# Side-chain recognition at an antibody interface with an ArsR/SmtB regulator

The target is a metalloregulator ArsR/SmtB family transcription factor from Hyphomicrobiales.

Target sequence: MQMIFEALSSPVRRKILAYVAHHEMNAGDIAARFDMSKPSISQHLQLLEHAGLVASEKRGKFVYYKQVPDTLASTLTGFVQDVCPIGGPIRRESAELARKAKAGEADKPAE

Starting antibody Fv, numbered sequentially along each chain: VH: EVQLQQSGPELVRPGASMKISCKASGYTSTSYNMNWVKQSHGKNLEWIGLIFPNLGSTSYNQKFKGKATLTVDKSSSTAYMELLSLTSEDSAVYYCARNIIGFDDYSRYYYWGQGTTLTVSS VL: QAVVTQESALTTSPGETVTLTCRSSTGAATKIYYANWVQEKPDHLFTGLIGGTSSRIPGVPARFSGSLIGDKAALTITGAQTEDEAIYFCALEYAYTYVFGGGTKLTVL

All structures and changes in binding described here come from computation, not experiment.

## 1. Heavy-chain positions 31 and 106

Heavy-chain p.Ser31Tyr and p.Tyr106Met together rank far below the parent, here the starting antibody. In CDR-H1, Ser31 rests against target Pro39 and hydrogen-bonds to Ser42 and Gln46, while Tyr106 of CDR-H3 hydrogen-bonds to target Glu49 and Ser56. A ring may crowd the serine's site, and methionine lacks tyrosine's hydroxyl, but the design has no reliable pose to confirm either explanation.

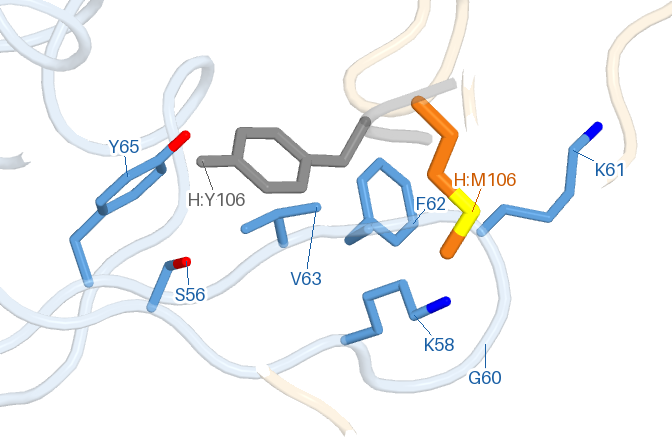
Heavy-chain p.Tyr106Met near target Ser56, Val63 and Tyr65, with the old side chain gray, the new one orange and target residues blue. Only one of the repeated predictions is pictured each time, with dashes for its possible hydrogen bonds; the text counts only contacts that most of the models share.

## 2. Heavy-chain positions 29 and 55

Combining heavy-chain p.Ser29Leu with p.Leu55Phe is computed to be unfavorable. Ser29 only grazes target Pro39, whereas Leu55 of CDR-H2 lies against the helix bearing target Gln43, His44 and Leu47. Phenylalanine is also hydrophobic, but its flat ring may fit that surface less well. The new arrangement is uncertain, and either mutation could be responsible.

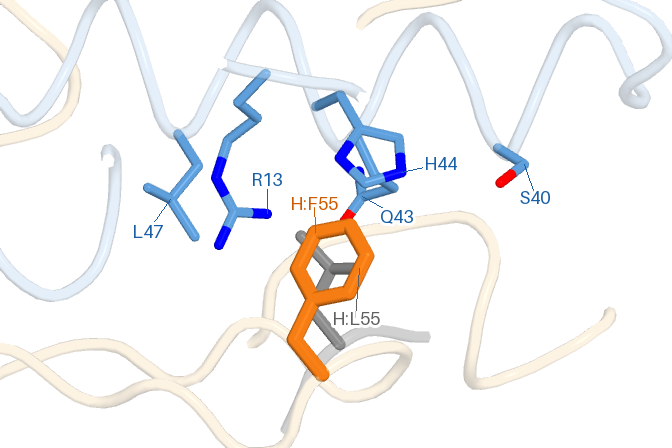
Heavy-chain p.Leu55Phe with target Arg13, Gln43, His44 and Leu47.

## 3. Heavy-chain position 55 and light-chain position 95

The design carrying heavy-chain p.Leu55His and light-chain p.Ala95Val ranks much lower than the parent. Histidine puts a polar ring where leucine meets target Leu47. Ala95, in CDR-L3, touches target Glu49 and makes a backbone hydrogen bond to His50, which valine's branching close to the main chain could disturb. Without a dependable model, both ideas remain conjecture.

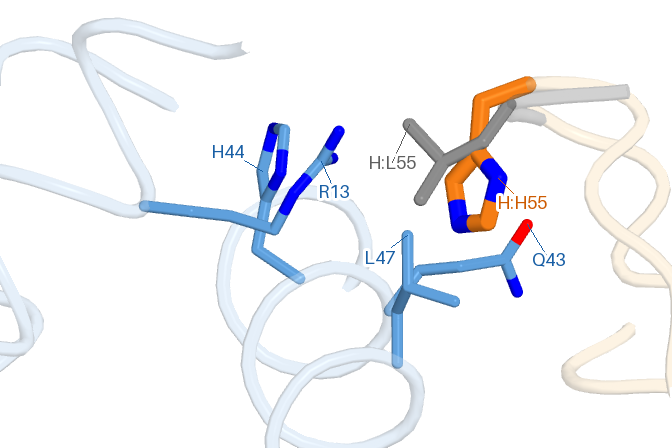
Heavy-chain p.Leu55His, laid onto the parent's pose, beside target Gln43, His44 and Leu47.

## 4. Heavy-chain positions 29 and 52

Heavy-chain p.Ser29Asn plus p.Phe52Tyr is computed to be strongly unfavorable. Phe52 of CDR-H2 sits centrally, against target Gln43, Gln46, Leu47 and His50. Tyrosine adds only a hydroxyl, but an enclosed hydroxyl needs both room and a hydrogen-bonding partner. This is a plausible cost, although the pose is unresolved and Asn29 may contribute.

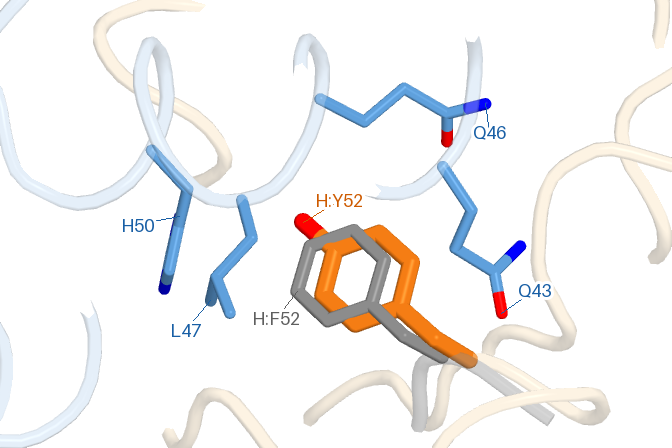
Heavy-chain p.Phe52Tyr, superposed on the parent's pose, with target Gln43, Gln46, Leu47 and His50.

## 5. Heavy-chain positions 101 and 104

With heavy-chain p.Ile101Thr and p.Asp104Tyr, both in CDR-H3, the design ranks far lower. In the parent, Ile101 leans on target Gln46, and Asp104 skims Lys38, Lys61, Phe62 and Val63. Threonine offers less nonpolar surface, and tyrosine replaces a negative charge near the lysines with bulk. No trustworthy pose shows which change matters.

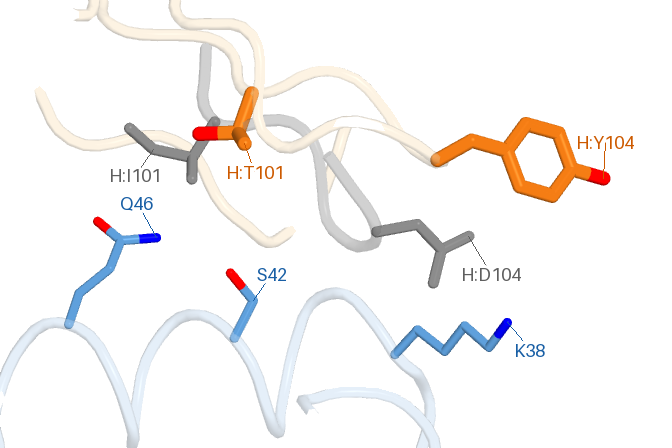
Heavy-chain p.Ile101Thr and p.Asp104Tyr, placed on the parent's pose, near target Lys38, Ser42 and Gln46.

## 6. Heavy-chain position 31

On its own, heavy-chain p.Ser31Val is computed to be highly unfavorable. Valine is only modestly larger than serine, but its side chain cannot hydrogen-bond to target Ser42 or Gln46. Although the complex cannot be modelled with confidence, this single mutation suggests that the site needs a compact, polar residue. It also suggests that Tyr31 could account for the result of design 1.

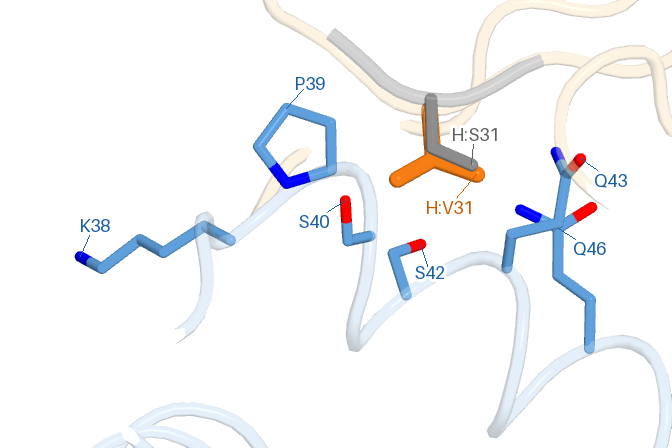
Heavy-chain p.Ser31Val, laid onto the parent's pose, facing target Pro39, Ser42, Gln43 and Gln46.

## 7. Heavy-chain position 29

Heavy-chain p.Ser29Ile ranks below the parent. The serine's faint contact with target Pro39 does not explain the drop, and the mutant has no well-defined pose. An effect on the shape of CDR-H1 is possible. The result also cautions against blaming design 2 on Phe55 alone.

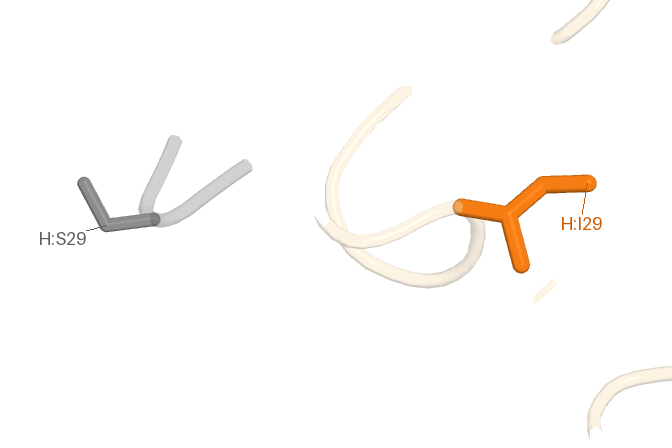
Heavy-chain p.Ser29Ile on the parent's pose, with no target residue close enough to be drawn.

## 8. Light-chain positions 33 and 97

Light-chain p.Tyr33Arg and p.Thr97Ile together rank higher, and this design becomes the parent. Tyr33 of CDR-L1 has no persistent contact with the target, whereas arginine, a long and flexible donor, hydrogen-bonds to the backbone of target Ser56 in a strand. In CDR-L3, isoleucine settles against target His50, which threonine only brushes.

Elsewhere, heavy-chain Ser31 gains a hydrogen bond to target Gln43, and heavy-chain Ser57 loosens from Leu47. The added reach and nonpolar contact may both help, but their shares cannot be separated.

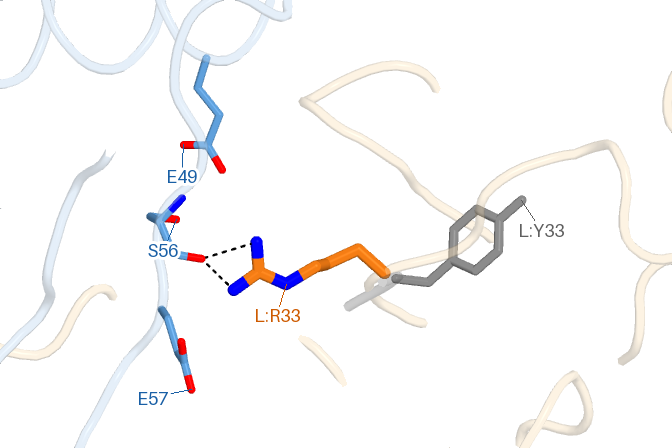
Light-chain p.Tyr33Arg beside target Glu49, Ser56 and Glu57.

## 9. Heavy-chain positions 31 and 52

The pairing of heavy-chain p.Ser31Asp and p.Phe52Leu is computed to be very unfavorable. In this parent, Ser31 hydrogen-bonds to target Ser42, Gln43 and Gln46. Aspartate is polar, but it cannot donate as a hydroxyl does, and its charge is costly to bury. Leucine may also cover less of the target helix than Phe52 does. Both are inferences, since no credible pose emerges.

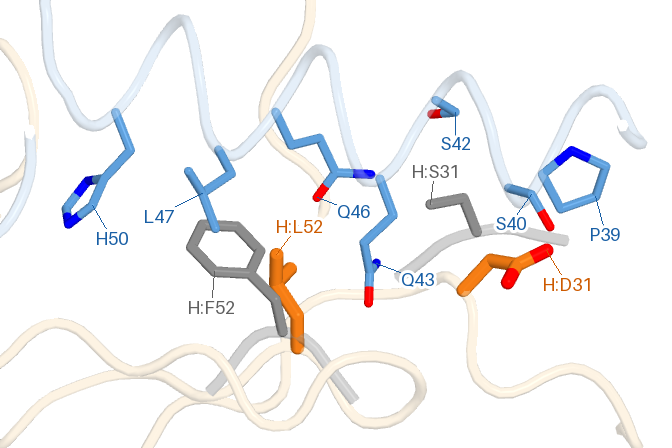
Heavy-chain p.Ser31Asp and p.Phe52Leu, laid onto the parent's pose, along target Pro39, Ser42, Gln46 and His50.

## 10. Heavy-chain position 55 and light-chain position 95

Heavy-chain p.Leu55Tyr with light-chain p.Ala95Asn ranks far beneath the parent. Another ring replaces the leucine that fits against target Gln43, His44 and Leu47, while asparagine adds a short polar group where Ala95 makes its backbone bond to target His50. A shape mismatch at position 55 would agree with designs 2 and 3, but the pose is uncertain and Asn95 may share the cost.

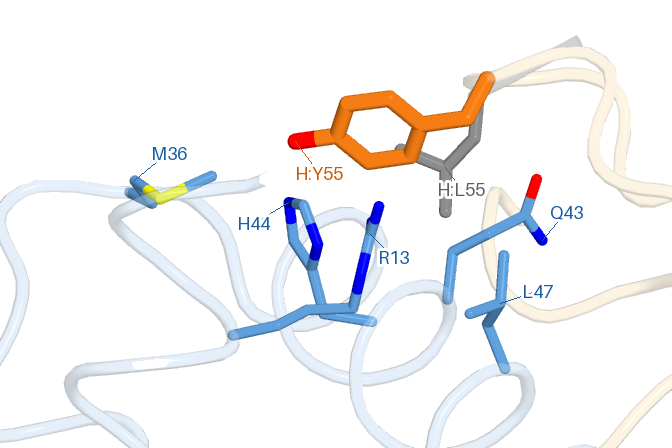
Heavy-chain p.Leu55Tyr, superposed on the parent's pose, near target Arg13, Gln43, His44 and Leu47.

## 11. Heavy-chain positions 32 and 55

Together, heavy-chain p.Tyr32His and p.Leu55Glu are computed to be markedly unfavorable. Tyr32 makes a backbone hydrogen bond to target Gln43, which histidine could in principle retain. Glutamate brings a charge against the hydrophobic side chain of target Leu47 and is the more obvious suspect, though no reliable structure settles the matter.

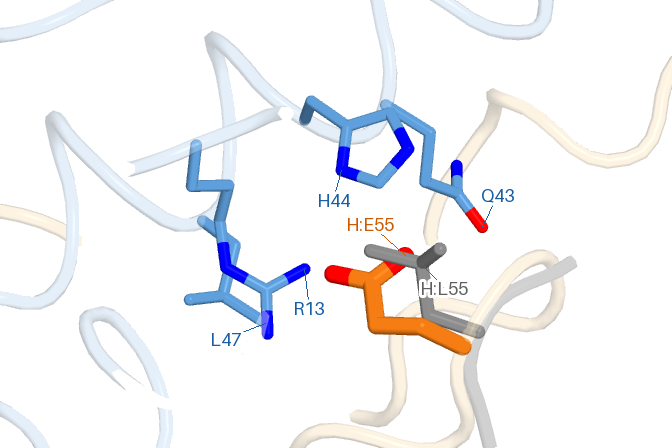
Heavy-chain p.Leu55Glu, placed on the parent's pose, with target Arg13, Gln43, His44 and Leu47.

## 12. Heavy-chain position 57 and light-chain position 95

Heavy-chain p.Ser57Tyr with light-chain p.Ala95Arg is computed to be favorable, and both mutations pass into the new parent. Ser57 of CDR-H2 scarcely reaches target Leu47. Tyrosine lies against both Leu47 and Glu6 and hydrogen-bonds to the glutamate, making use of a nonpolar ring with a polar tip.

Arg95 keeps the backbone bond to target His50 and adds packing against His50 and the loop residue Gly52. Its flexible chain may find room that valine and asparagine cannot, although none of these residues is tested alone.

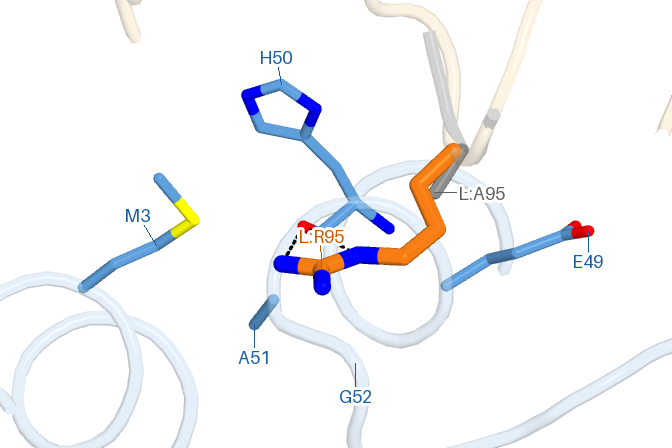
Light-chain p.Ala95Arg alongside target Glu49, His50, Ala51 and Gly52.

## 13. Heavy-chain positions 29 and 31

Introducing heavy-chain p.Ser29Asp and p.Ser31Asn gives a design that ranks lower. Asparagine preserves the serine's contact with target Pro39 and its hydrogen bonds to Ser42 and Gln46, while Asp29 makes no lasting contact. Farther away, light-chain Arg95 gains packing on target Glu49, but light-chain Arg33 loses its bond to the Ser56 backbone.

That loss may contribute, as the local contacts explain little. The drop is milder than with Tyr, Val or Asp at position 31, consistent with a preference for small, neutral, polar side chains.

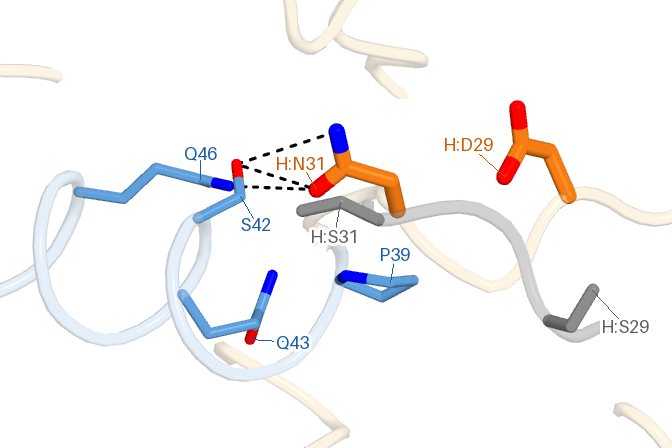
Heavy-chain p.Ser29Asp and p.Ser31Asn near target Pro39, Ser42, Gln43 and Gln46.

## 14. Heavy-chain position 106

Heavy-chain p.Tyr106Gly ranks above the parent and is retained. The tyrosine's hydrogen bonds to target Glu49 and Ser56 disappear, as does its packing on Ser56 and Val63, leaving glycine only a glancing contact with Val63. Meanwhile, heavy-chain Asp104 comes to rest against target Phe62.

Removing the ring, or freeing the backbone, may let CDR-H3 sit better against the target's strand. The tyrosine's contacts are evidently dispensable in this parent, which points further toward Tyr31 as the trouble in design 1.

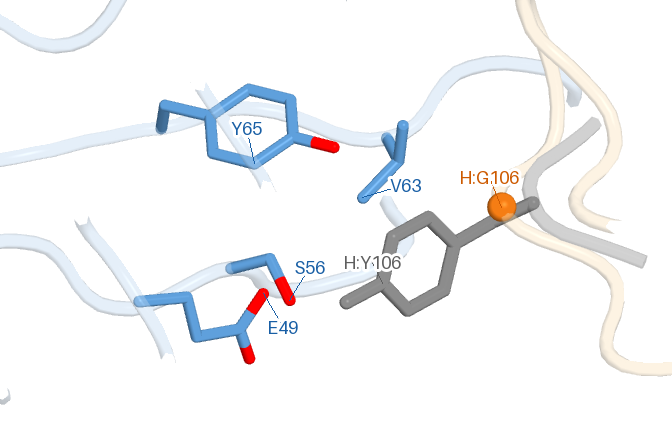
Heavy-chain p.Tyr106Gly with target Glu49, Ser56, Val63 and Tyr65.

## What the target asks of a binder

Design 14 is the best overall, ranking far above the starting antibody with a confidently predicted interface. It carries heavy-chain p.Ser57Tyr and p.Tyr106Gly and light-chain p.Tyr33Arg, p.Ala95Arg and p.Thr97Ile.

Final sequence: VH: EVQLQQSGPELVRPGASMKISCKASGYTSTSYNMNWVKQSHGKNLEWIGLIFPNLGYTSYNQKFKGKATLTVDKSSSTAYMELLSLTSEDSAVYYCARNIIGFDDGSRYYYWGQGTTLTVSS VL: QAVVTQESALTTSPGETVTLTCRSSTGAATKIRYANWVQEKPDHLFTGLIGGTSSRIPGVPARFSGSLIGDKAALTITGAQTEDEAIYFCALEYRYIYVFGGGTKLTVL

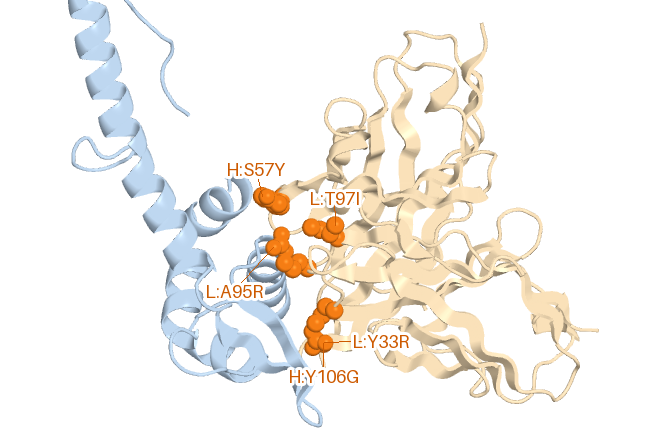
The final complex, with the target pale blue, the antibody pale orange and side chains that differ from the start as orange spheres.

The interface centers on the target helix running through Pro39 to His50. Against it, the predictions favor a small hydrogen-bonding residue at heavy-chain 31, ideally serine, and retention of hydrophobic heavy-chain Phe52 and Leu55. Heavy-chain Tyr32, Asn33, Asn54 and Ser59 supply hydrogen bonds to target Gln43, Gln46 and His50, while heavy-chain Phe103 and light-chain Tyr96 add aromatic packing.

Around this core, the predictions favor side chains with greater reach, on evidence from paired mutations. These are tyrosine at heavy-chain 57 for target Glu6 and Leu47, arginine at light-chain 33 for the Ser56 backbone, and arginine at light-chain 95 and isoleucine at 97 around His50. At heavy-chain 106 they favor glycine. In the final model, heavy-chain Asp104 forms a main-chain hydrogen bond with target Val63, and heavy-chain Arg108 forms a salt bridge with Glu49.

The clearest things to avoid are valine at heavy-chain 31 and isoleucine at heavy-chain 29, each computed to be unfavorable alone. With less certainty, the predictions also discourage bulk or charge at heavy-chain 31, rings or an acid at 55, and replacement of Phe52.